# Designing a nanobody against major sperm protein

Target, major sperm protein: MAAQDEVKTQPDKRFSFNAPYSKDQVYAIRLTDDGPKPVMWTIQSTAPDRIKFSAENGYLPPTESTNVTVTLNPFEFKDGLNDRFNIEWINVPDDGPKAFDMEYMQKCDVIKKKVITIHYNL

Starting nanobody (VHH): QVQLVESGGGLVQPGGSLRLSCAASGITLSGNTVGWYRQAPGKQRELVARSPDPSFIIYADSVKGRFTISRDNDKSTVYLQMNSLKPEDTAVYYCNIVRWIDGGTTGISSWGQGTQVTVSS

Co-folded model of the target and the binder:
């Protein structure tokens, strides 16, 4: 059975940051709507105090992509971190909203998700 | 059938505390996302706290340091401890649980009917 993951990401499964952790680091994650319907999406991390996104939500028509800038603020690195991004989305029907709408997304009964693990290179 | 019932709302003076409870039936909490949202009159519903699991908690900036989400899997209950309450915290508070199926890639969202919190002197 084929995967039902309408939102593809680059990187796909693992997102890396690099030592030292004493200054801001700026990267991106690319989201692509690879399904037949538009999506409304959100992105969150386990470390919102130090990981910031240029957009925490958006709307993607089919076949379109967006780059979300990921900024890691300085922090004191400790072993054993188990951080990740959660990307969630809903498929938007043809007669649905044409832009991101949080209330609409919250009212949807069915939500999809993808988890990307964070690796802190030493 | 999933049912979520909030309780613990009420009238409280500024600086006071309340603890909201959300009793869930027909659903387990372990492995599922829990959250609290609120809606003030004339405003859109907004996130207060969301927890995909006990180690993954997101708070709205306006409540960080004052509110704490938690859960008791054995009692199927989600909590929101609200301290240092302010008039701008006045809203109907809603419990939300997302049950993850299909190996964790598809979620089914359920909402409670809400509990009113009013902060005024």
């Amino acid at each position: 059975m084929a995967a039902q993951d309408e939102v593809k990401t680059q990187p796909d499964k693992r997102f890396s940051f690099n030592a030292p952790y004493s200054k801001d680091q700026v990267y991106a994650i690319r989201l692509t709507d690879d399904g037949p319907k538009p999506v409304m999406w959100t992105i969150q991390s386990t470390a919102p105090d130090r990981i910031k996104f240029s957009a925490e939500n958006g709307y993607l028509p089919p076949t379109e992509s967006t780059n979300v800038t990921v900024t890691l603020n300085p922090f004191e690195f400790k072993d054993g971190l188990n951080d990740r991004f959660n990307i969630e989305w809903i498929n938007v029907p043809d007669d649905g909203p044409k832009a991101f709408d949080m209330e609409y997304m919250q009212k949807c009964d069915v939500i999809k998700k993808k988890v990307i693990t964070i690796h802190y290179n030493l | 059938q999933v049912q979520l019932v909030e309780s613990g709302g009420g009238l409280v003076q500024p600086g006071g505390s309340l603890r909201l409870s959300c009793a869930a039936s027909g659903i387990t909490l372990s492995g599922n996302t829990v959250g609290w949202y609120r809606q003030a009159p004339g405003k859109q519903r907004e996130l207060v706290a969301r927890s995909p699991d006990p180690s993954f908690i997101i708070y709205a900036d306006s409540v960080k340091g004052r509110f704490t989400i938690s859960r008791d899997n054995d009692k199927s209950t989600v909590y929101l401890q609200m301290n240092s309450l302010k008039p701008e915290d006045t809203a109907v508070y809603y419990c939300n649980i997302v049950r993850w199926i299909d190996g964790g890639t598809t979620g089914i969202s359920s909402w409670g009917q809400g509990t009113q919190v009013t902060v005024s002197s």

The site consists mainly of target strands. The binder's CDR2 loop covers target Gln44 to Thr46 and Asn86, and forms salt bridges with target Arg84 and Glu88. CDR3 pairs backbone to backbone with target Asp109, Ile111 and Lys113, while the framework rests against a helix at target Glu103 and Gln106. Numbering is sequential along each chain and follows no antibody scheme.

Every structure and binding outcome here is computed rather than measured. Each variant is built on the running best and compared with it.

## 1. I58V/T105D

I58V/T105D makes predicted binding stronger. In CDR2, Val58 packs against target Gln44 as isoleucine does. In CDR3, Asp105 keeps threonine's backbone hydrogen bond with target Lys113 and adds packing and a salt bridge there. That attraction plausibly outweighs repulsion from nearby target Asp5, though neither mutation is tested alone. Both carry forward.

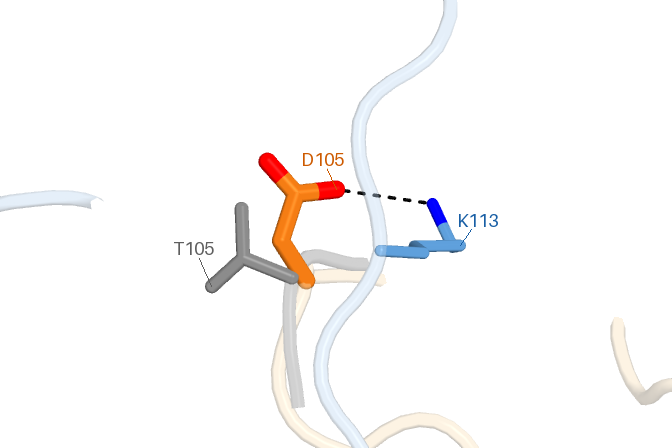
T105D beside target Lys113, with the old side chain gray, the new one orange and the target blue. Each close-up shows one of several predicted models, with close polar atoms joined by dashes; a bond that most other predictions lack is treated as absent in the text.

## 2. W100Y/G107A

For W100Y/G107A, the computed verdict is strongly unfavorable. In CDR3, Trp100 covers target Ile111, Lys112 and Lys113; the smaller tyrosine packs against only the last and hydrogen-bonds to the backbone of the first. Binder Ala107 loses glycine's backbone bond with target Ile111, and the nanobody shifts position.

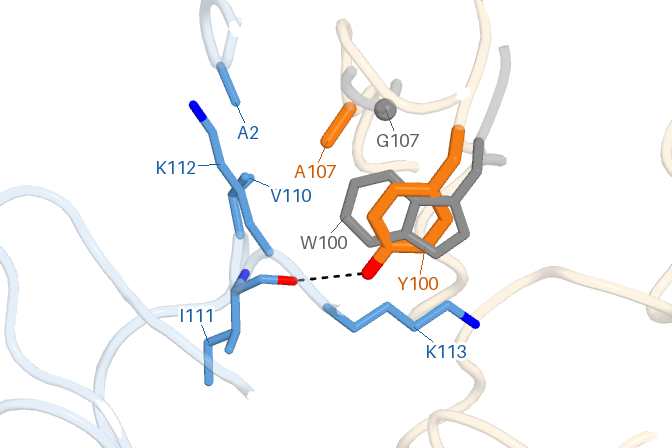
W100Y/G107A near target Val110 to Lys113, with the old binder overlaid on the new pose.

## 3. I108K/S109H

With I108K/S109H, predicted affinity falls. CDR3 position 108 only grazes the target with either side chain. Binder His109 retains serine's backbone bond with target Asp109, but its packing moves from there to target Ile111. These contacts do not clearly explain the loss.

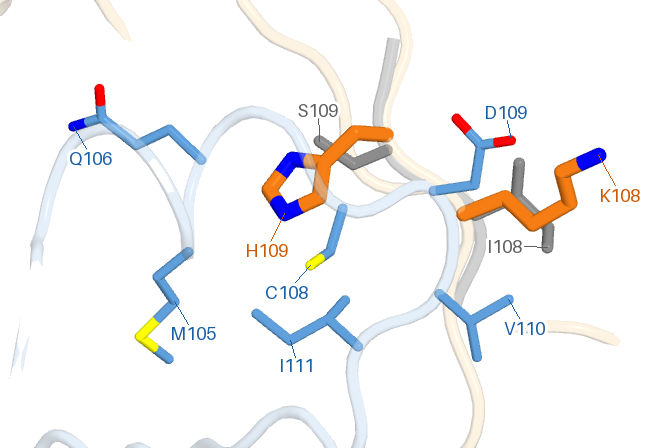
I108K/S109H near target Asp109, Val110 and Ile111.

## 4. F56Y/I108T

With F56Y/I108T installed, the nanobody is predicted to be a far inferior binder, with no reliable placement. In CDR2, Phe56 lies against target Gln44, Ser45, Thr46 and Asn86, where an added hydroxyl may fit poorly. The mutation at lightly engaged binder Ile108 could also contribute.

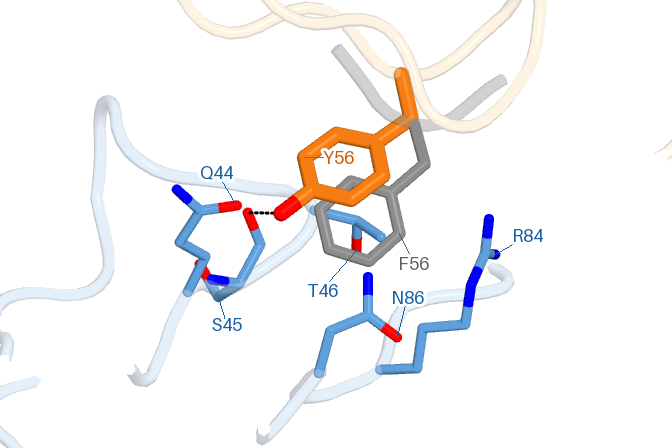
F56Y among target Gln44 to Thr46, Arg84 and Asn86.

## 5. D53H/S55T

When D53H/S55T is introduced, the modeled complex is much weaker and its arrangement uncertain. In the running best, CDR2 holds target Arg84 through a salt bridge from Asp53 and a hydrogen bond from Ser55. Removing the negative charge is a plausible cause, although threonine's extra methyl may matter too.

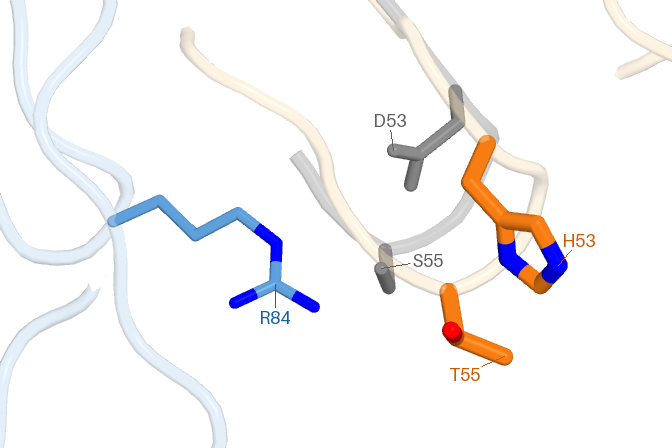
D53H/S55T beside target Arg84.

## 6. G107K

G107K makes predicted binding far weaker, leaving no dependable pose. Binder Gly107 pairs its backbone with target Ile111, and a long, charged side chain may obstruct that close approach.

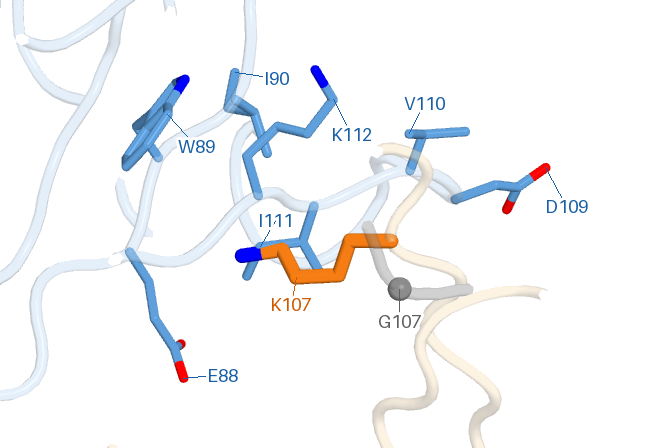
G107K overlaid on the earlier pose, near target Glu88 and Asp109 to Lys112.

## 7. W100D/S109H

For W100D/S109H, the predicted verdict is strongly unfavorable, and the binder cannot be placed with confidence. Aspartate at binder position 100 removes the broad ring covering target Ile111 to Lys113, probably at a cost in packing. S109H, beside target Asp109, may share responsibility.

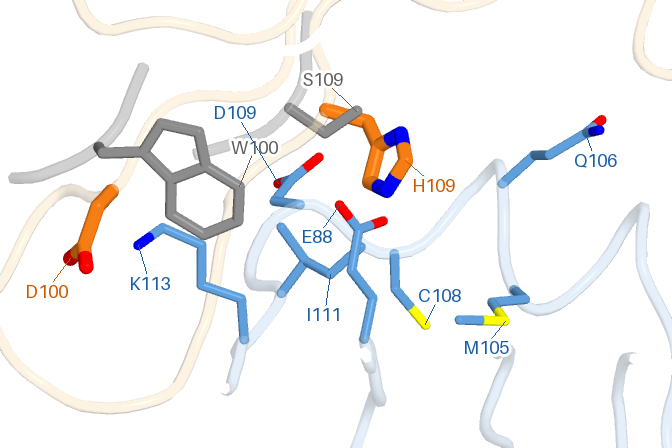
W100D/S109H overlaid on the earlier pose, near target Glu88, Asp109, Ile111 and Lys113.

## 8. V98I/S109R

With V98I/S109R, computed affinity rises. In CDR3, Ile98 preserves valine's contact with target Ile111. Binder Arg109 keeps serine's contacts with target Asp109, adds packing against target Gln106, and hydrogen-bonds to the target backbone at Gln106 and Cys108. Arginine's reach and donor groups plausibly help, though the gain belongs to the pair. Both join the running best.

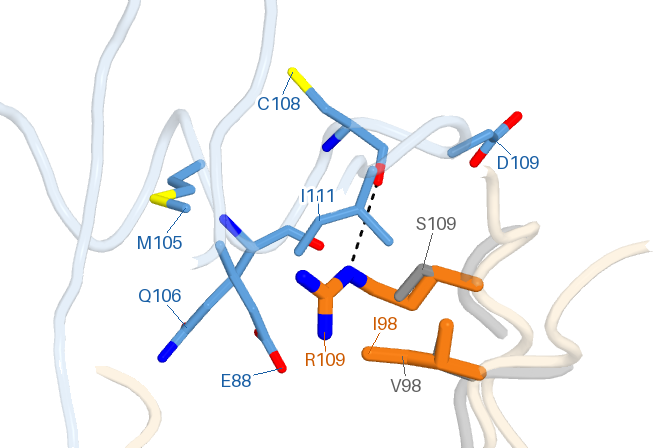
V98I/S109R near target Gln106, Cys108, Asp109 and Ile111.

## 9. F56K/R109G

With F56K/R109G installed, the design is expected to bind far worse, and no trustworthy pose emerges. The binder gives up both the ring lying across target Gln44 to Thr46 and the arginine reaching target Gln106 and Cys108. Either loss could be responsible.

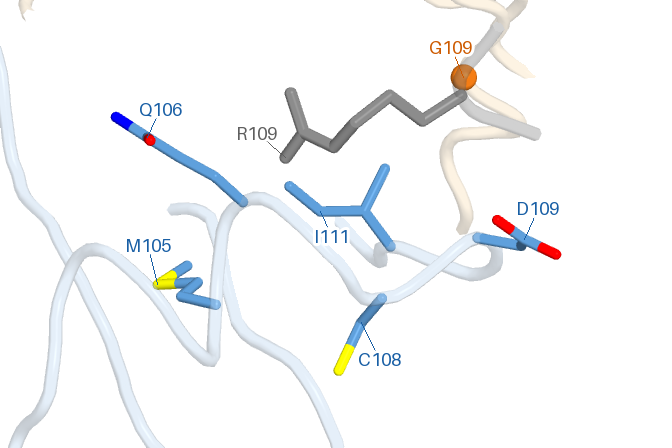
R109G overlaid on the earlier pose, near target Gln106, Cys108 and Asp109.

## 10. G104F/D105G

When G104F/D105G is introduced, the predicted complex is weaker. In CDR3, Phe104 merely brushes target Lys113, as glycine does. Binder Gly105 keeps the backbone bond to that lysine but loses the packing and salt bridge, suggesting that the aspartate side chain is useful.

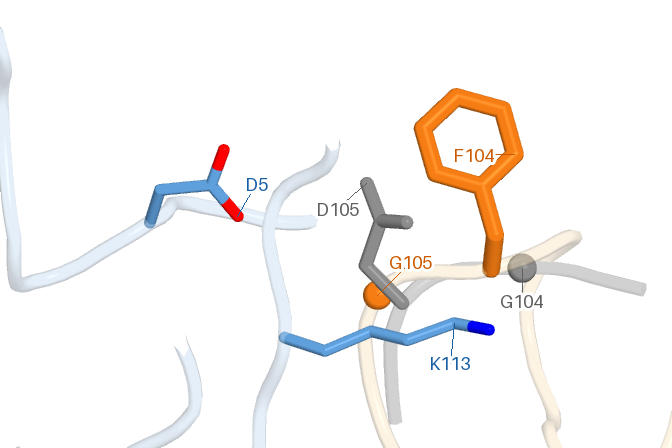
G104F/D105G near target Asp5 and Lys113.

## 11. P52L

P52L makes predicted binding much stronger. In CDR2, Pro52 scarcely reaches target Asn86, whereas leucine packs against it. The longer nonpolar side chain probably fills spare room over the target strand. This single mutation accounts for the gain and carries forward.

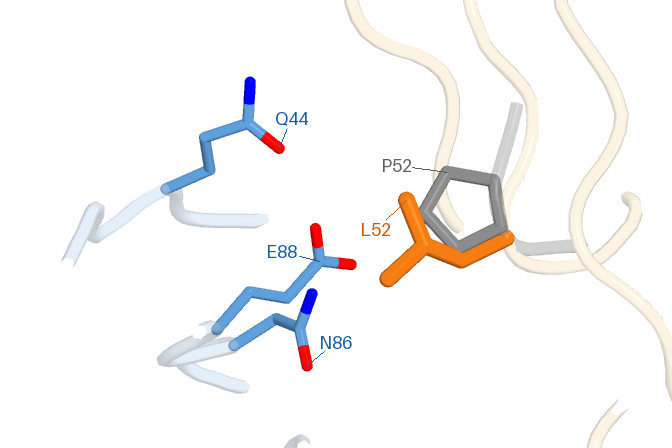
P52L near target Gln44, Asn86 and Glu88.

## 12. G107D

For G107D, the modeled verdict is strongly unfavorable, with no reliable binding position. Both charges now fare badly at binder position 107, suggesting that glycine's size or flexibility suits the backbone pairing with target Ile111.

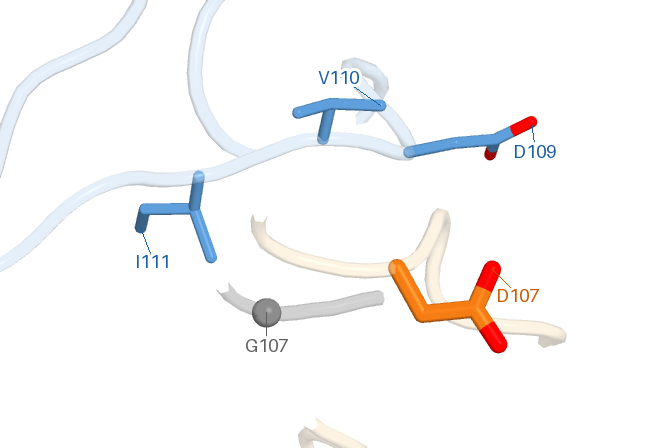
G107D overlaid on the earlier pose, near target Asp109, Val110 and Ile111.

## 13. G104A/G107Y

With G104A/G107Y, predicted affinity falls sharply. Binder Ala104 loses the backbone bond that Gly104 makes to target Lys113 in the running best. Binder Tyr107 keeps the backbone pairing and packs against target Ile111 and Lys113, but binder Trp100 loses both contacts and binder Ile98 loses the former. The new ring seems to displace existing packing.

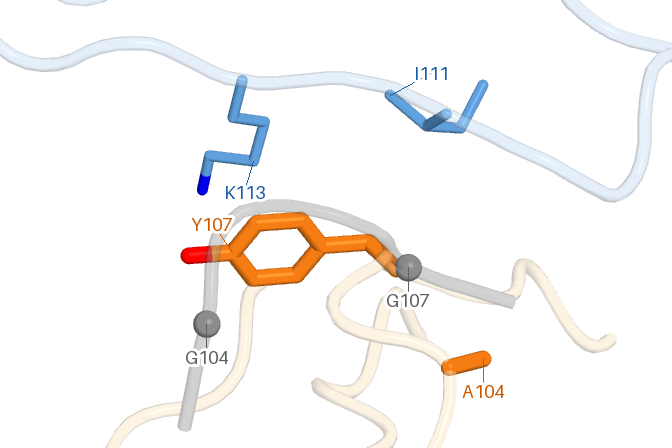
G104A/G107Y beside target Ile111 and Lys113.

## 14. R50D/G104H

With R50D/G104H installed, the nanobody is modeled as an inferior binder. In CDR2, Arg50 hydrogen-bonds to target Gln44 and forms a salt bridge with target Glu88; aspartate loses both and probably repels the glutamate. Binder His104 retains the backbone bond to target Lys113, but neighboring Asp105 loses its salt bridge, so both loops may contribute.

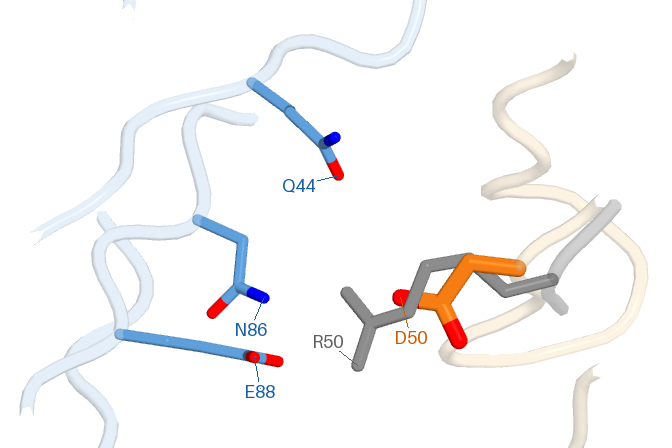
R50D near target Gln44, Asn86 and Glu88.

## 15. D53N/F56W

When D53N/F56W is introduced, the computed complex is weaker. The binder's neutral Asn53 loses the salt bridge with target Arg84. Binder Trp56 keeps most of phenylalanine's contacts, but both it and Val58 lose touch with target Gln44. The larger ring apparently offers too little to offset these losses.

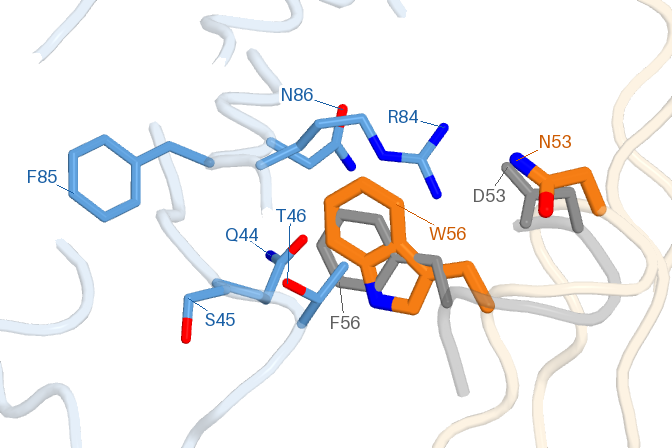
D53N/F56W near target Gln44 to Thr46 and Arg84 to Asn86.

## 16. I98L/T106W

I98L/T106W makes predicted binding far weaker. Binder Leu98 still meets target Ile111, and binder Trp106 adds target Val110 to threonine's contact with target Lys112. However, binder Asp105 loses its packing and salt bridge with target Lys113. The added bulk may disturb CDR3, but the contacts only partly explain so large a drop.

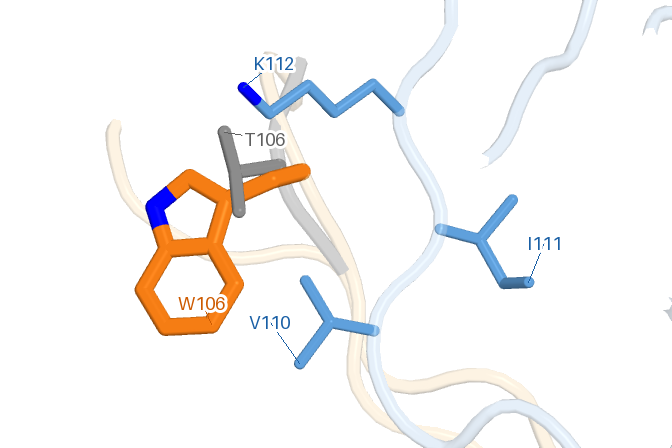
T106W beside target Val110, Ile111 and Lys112.

## 17. W100Q/I108Y

For W100Q/I108Y, the computed verdict is strongly unfavorable. Binder Gln100 still touches target Lys113, but both it and Ile98 lose contact with target Ile111. Binder Tyr108 packs against target Val110, which isoleucine only skims, yet this seems a poor exchange for the lost nonpolar cover.

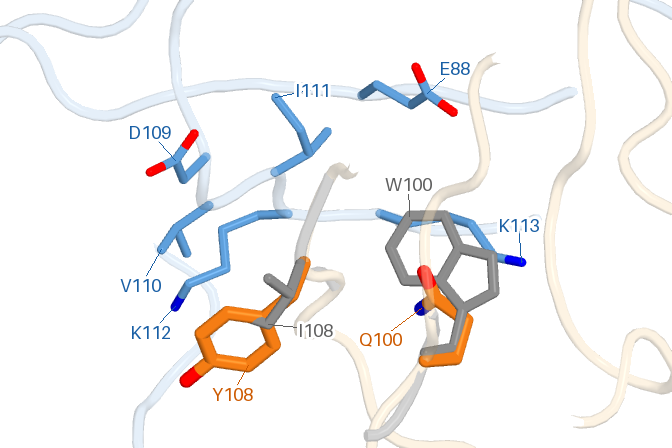
W100Q/I108Y near target Glu88 and Asp109 to Lys113.

## 18. R109L

With R109L, predicted affinity falls. Binder Leu109 keeps the backbone bond with target Asp109 and rests against target Val110 and Ile111, but cannot supply arginine's hydrogen bonds to target Gln106 and Cys108. Polar reach appears more valuable here than extra nonpolar contact.

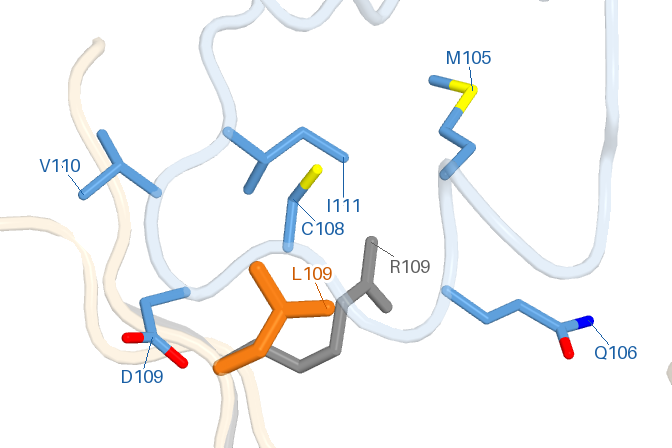
R109L near target Gln106 and Cys108 to Ile111.

## The final design and what the target favors

The best design overall is variant 11, carrying P52L/I58V/V98I/T105D/S109R. It is predicted to bind far better than the start, with a confidently modeled interface.

Final sequence: QVQLVESGGGLVQPGGSLRLSCAASGITLSGNTVGWYRQAPGKQRELVARSLDPSFIVYADSVKGRFTISRDNDKSTVYLQMNSLKPEDTAVYYCNIIRWIDGGDTGIRSWGQGTQVTVSS

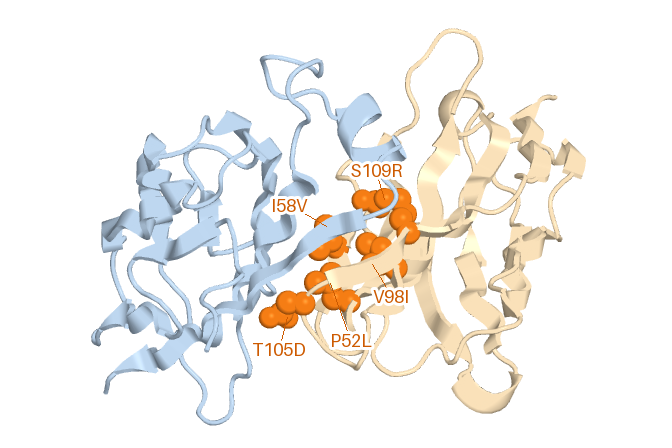
The final complex, with the target pale blue, the binder pale orange and side chains that differ from the start as orange spheres.

In CDR2, the predictions favor nonpolar packing flanked by complementary charges. Binder Leu52, the only gain traced to a single mutation, meets target Asn86, while binder Phe56 spans two target strands. Binder Arg50 pairs with target Glu88, and binder Asp53 and Ser55 hold target Arg84.

In CDR3, they favor backbone pairing along target Asp109 to Lys113, with glycine at binder position 107. Around it, the binder does best with a broad aromatic Trp100 and an aliphatic Ile98 over target Ile111, an acidic Asp105 facing target Lys113, and a long hydrogen-bond donor, Arg109, reaching the target backbone at Gln106 and Cys108.

The predictions disfavor replacing the binder's Gly107, shrinking Trp100, exchanging Phe56, removing its paired charges, or adding bulk that gains new contacts at the expense of existing ones. The evidence is firmest at binder positions 52, 107 and 109, which are tested singly; the other preferences are inferred from paired mutations.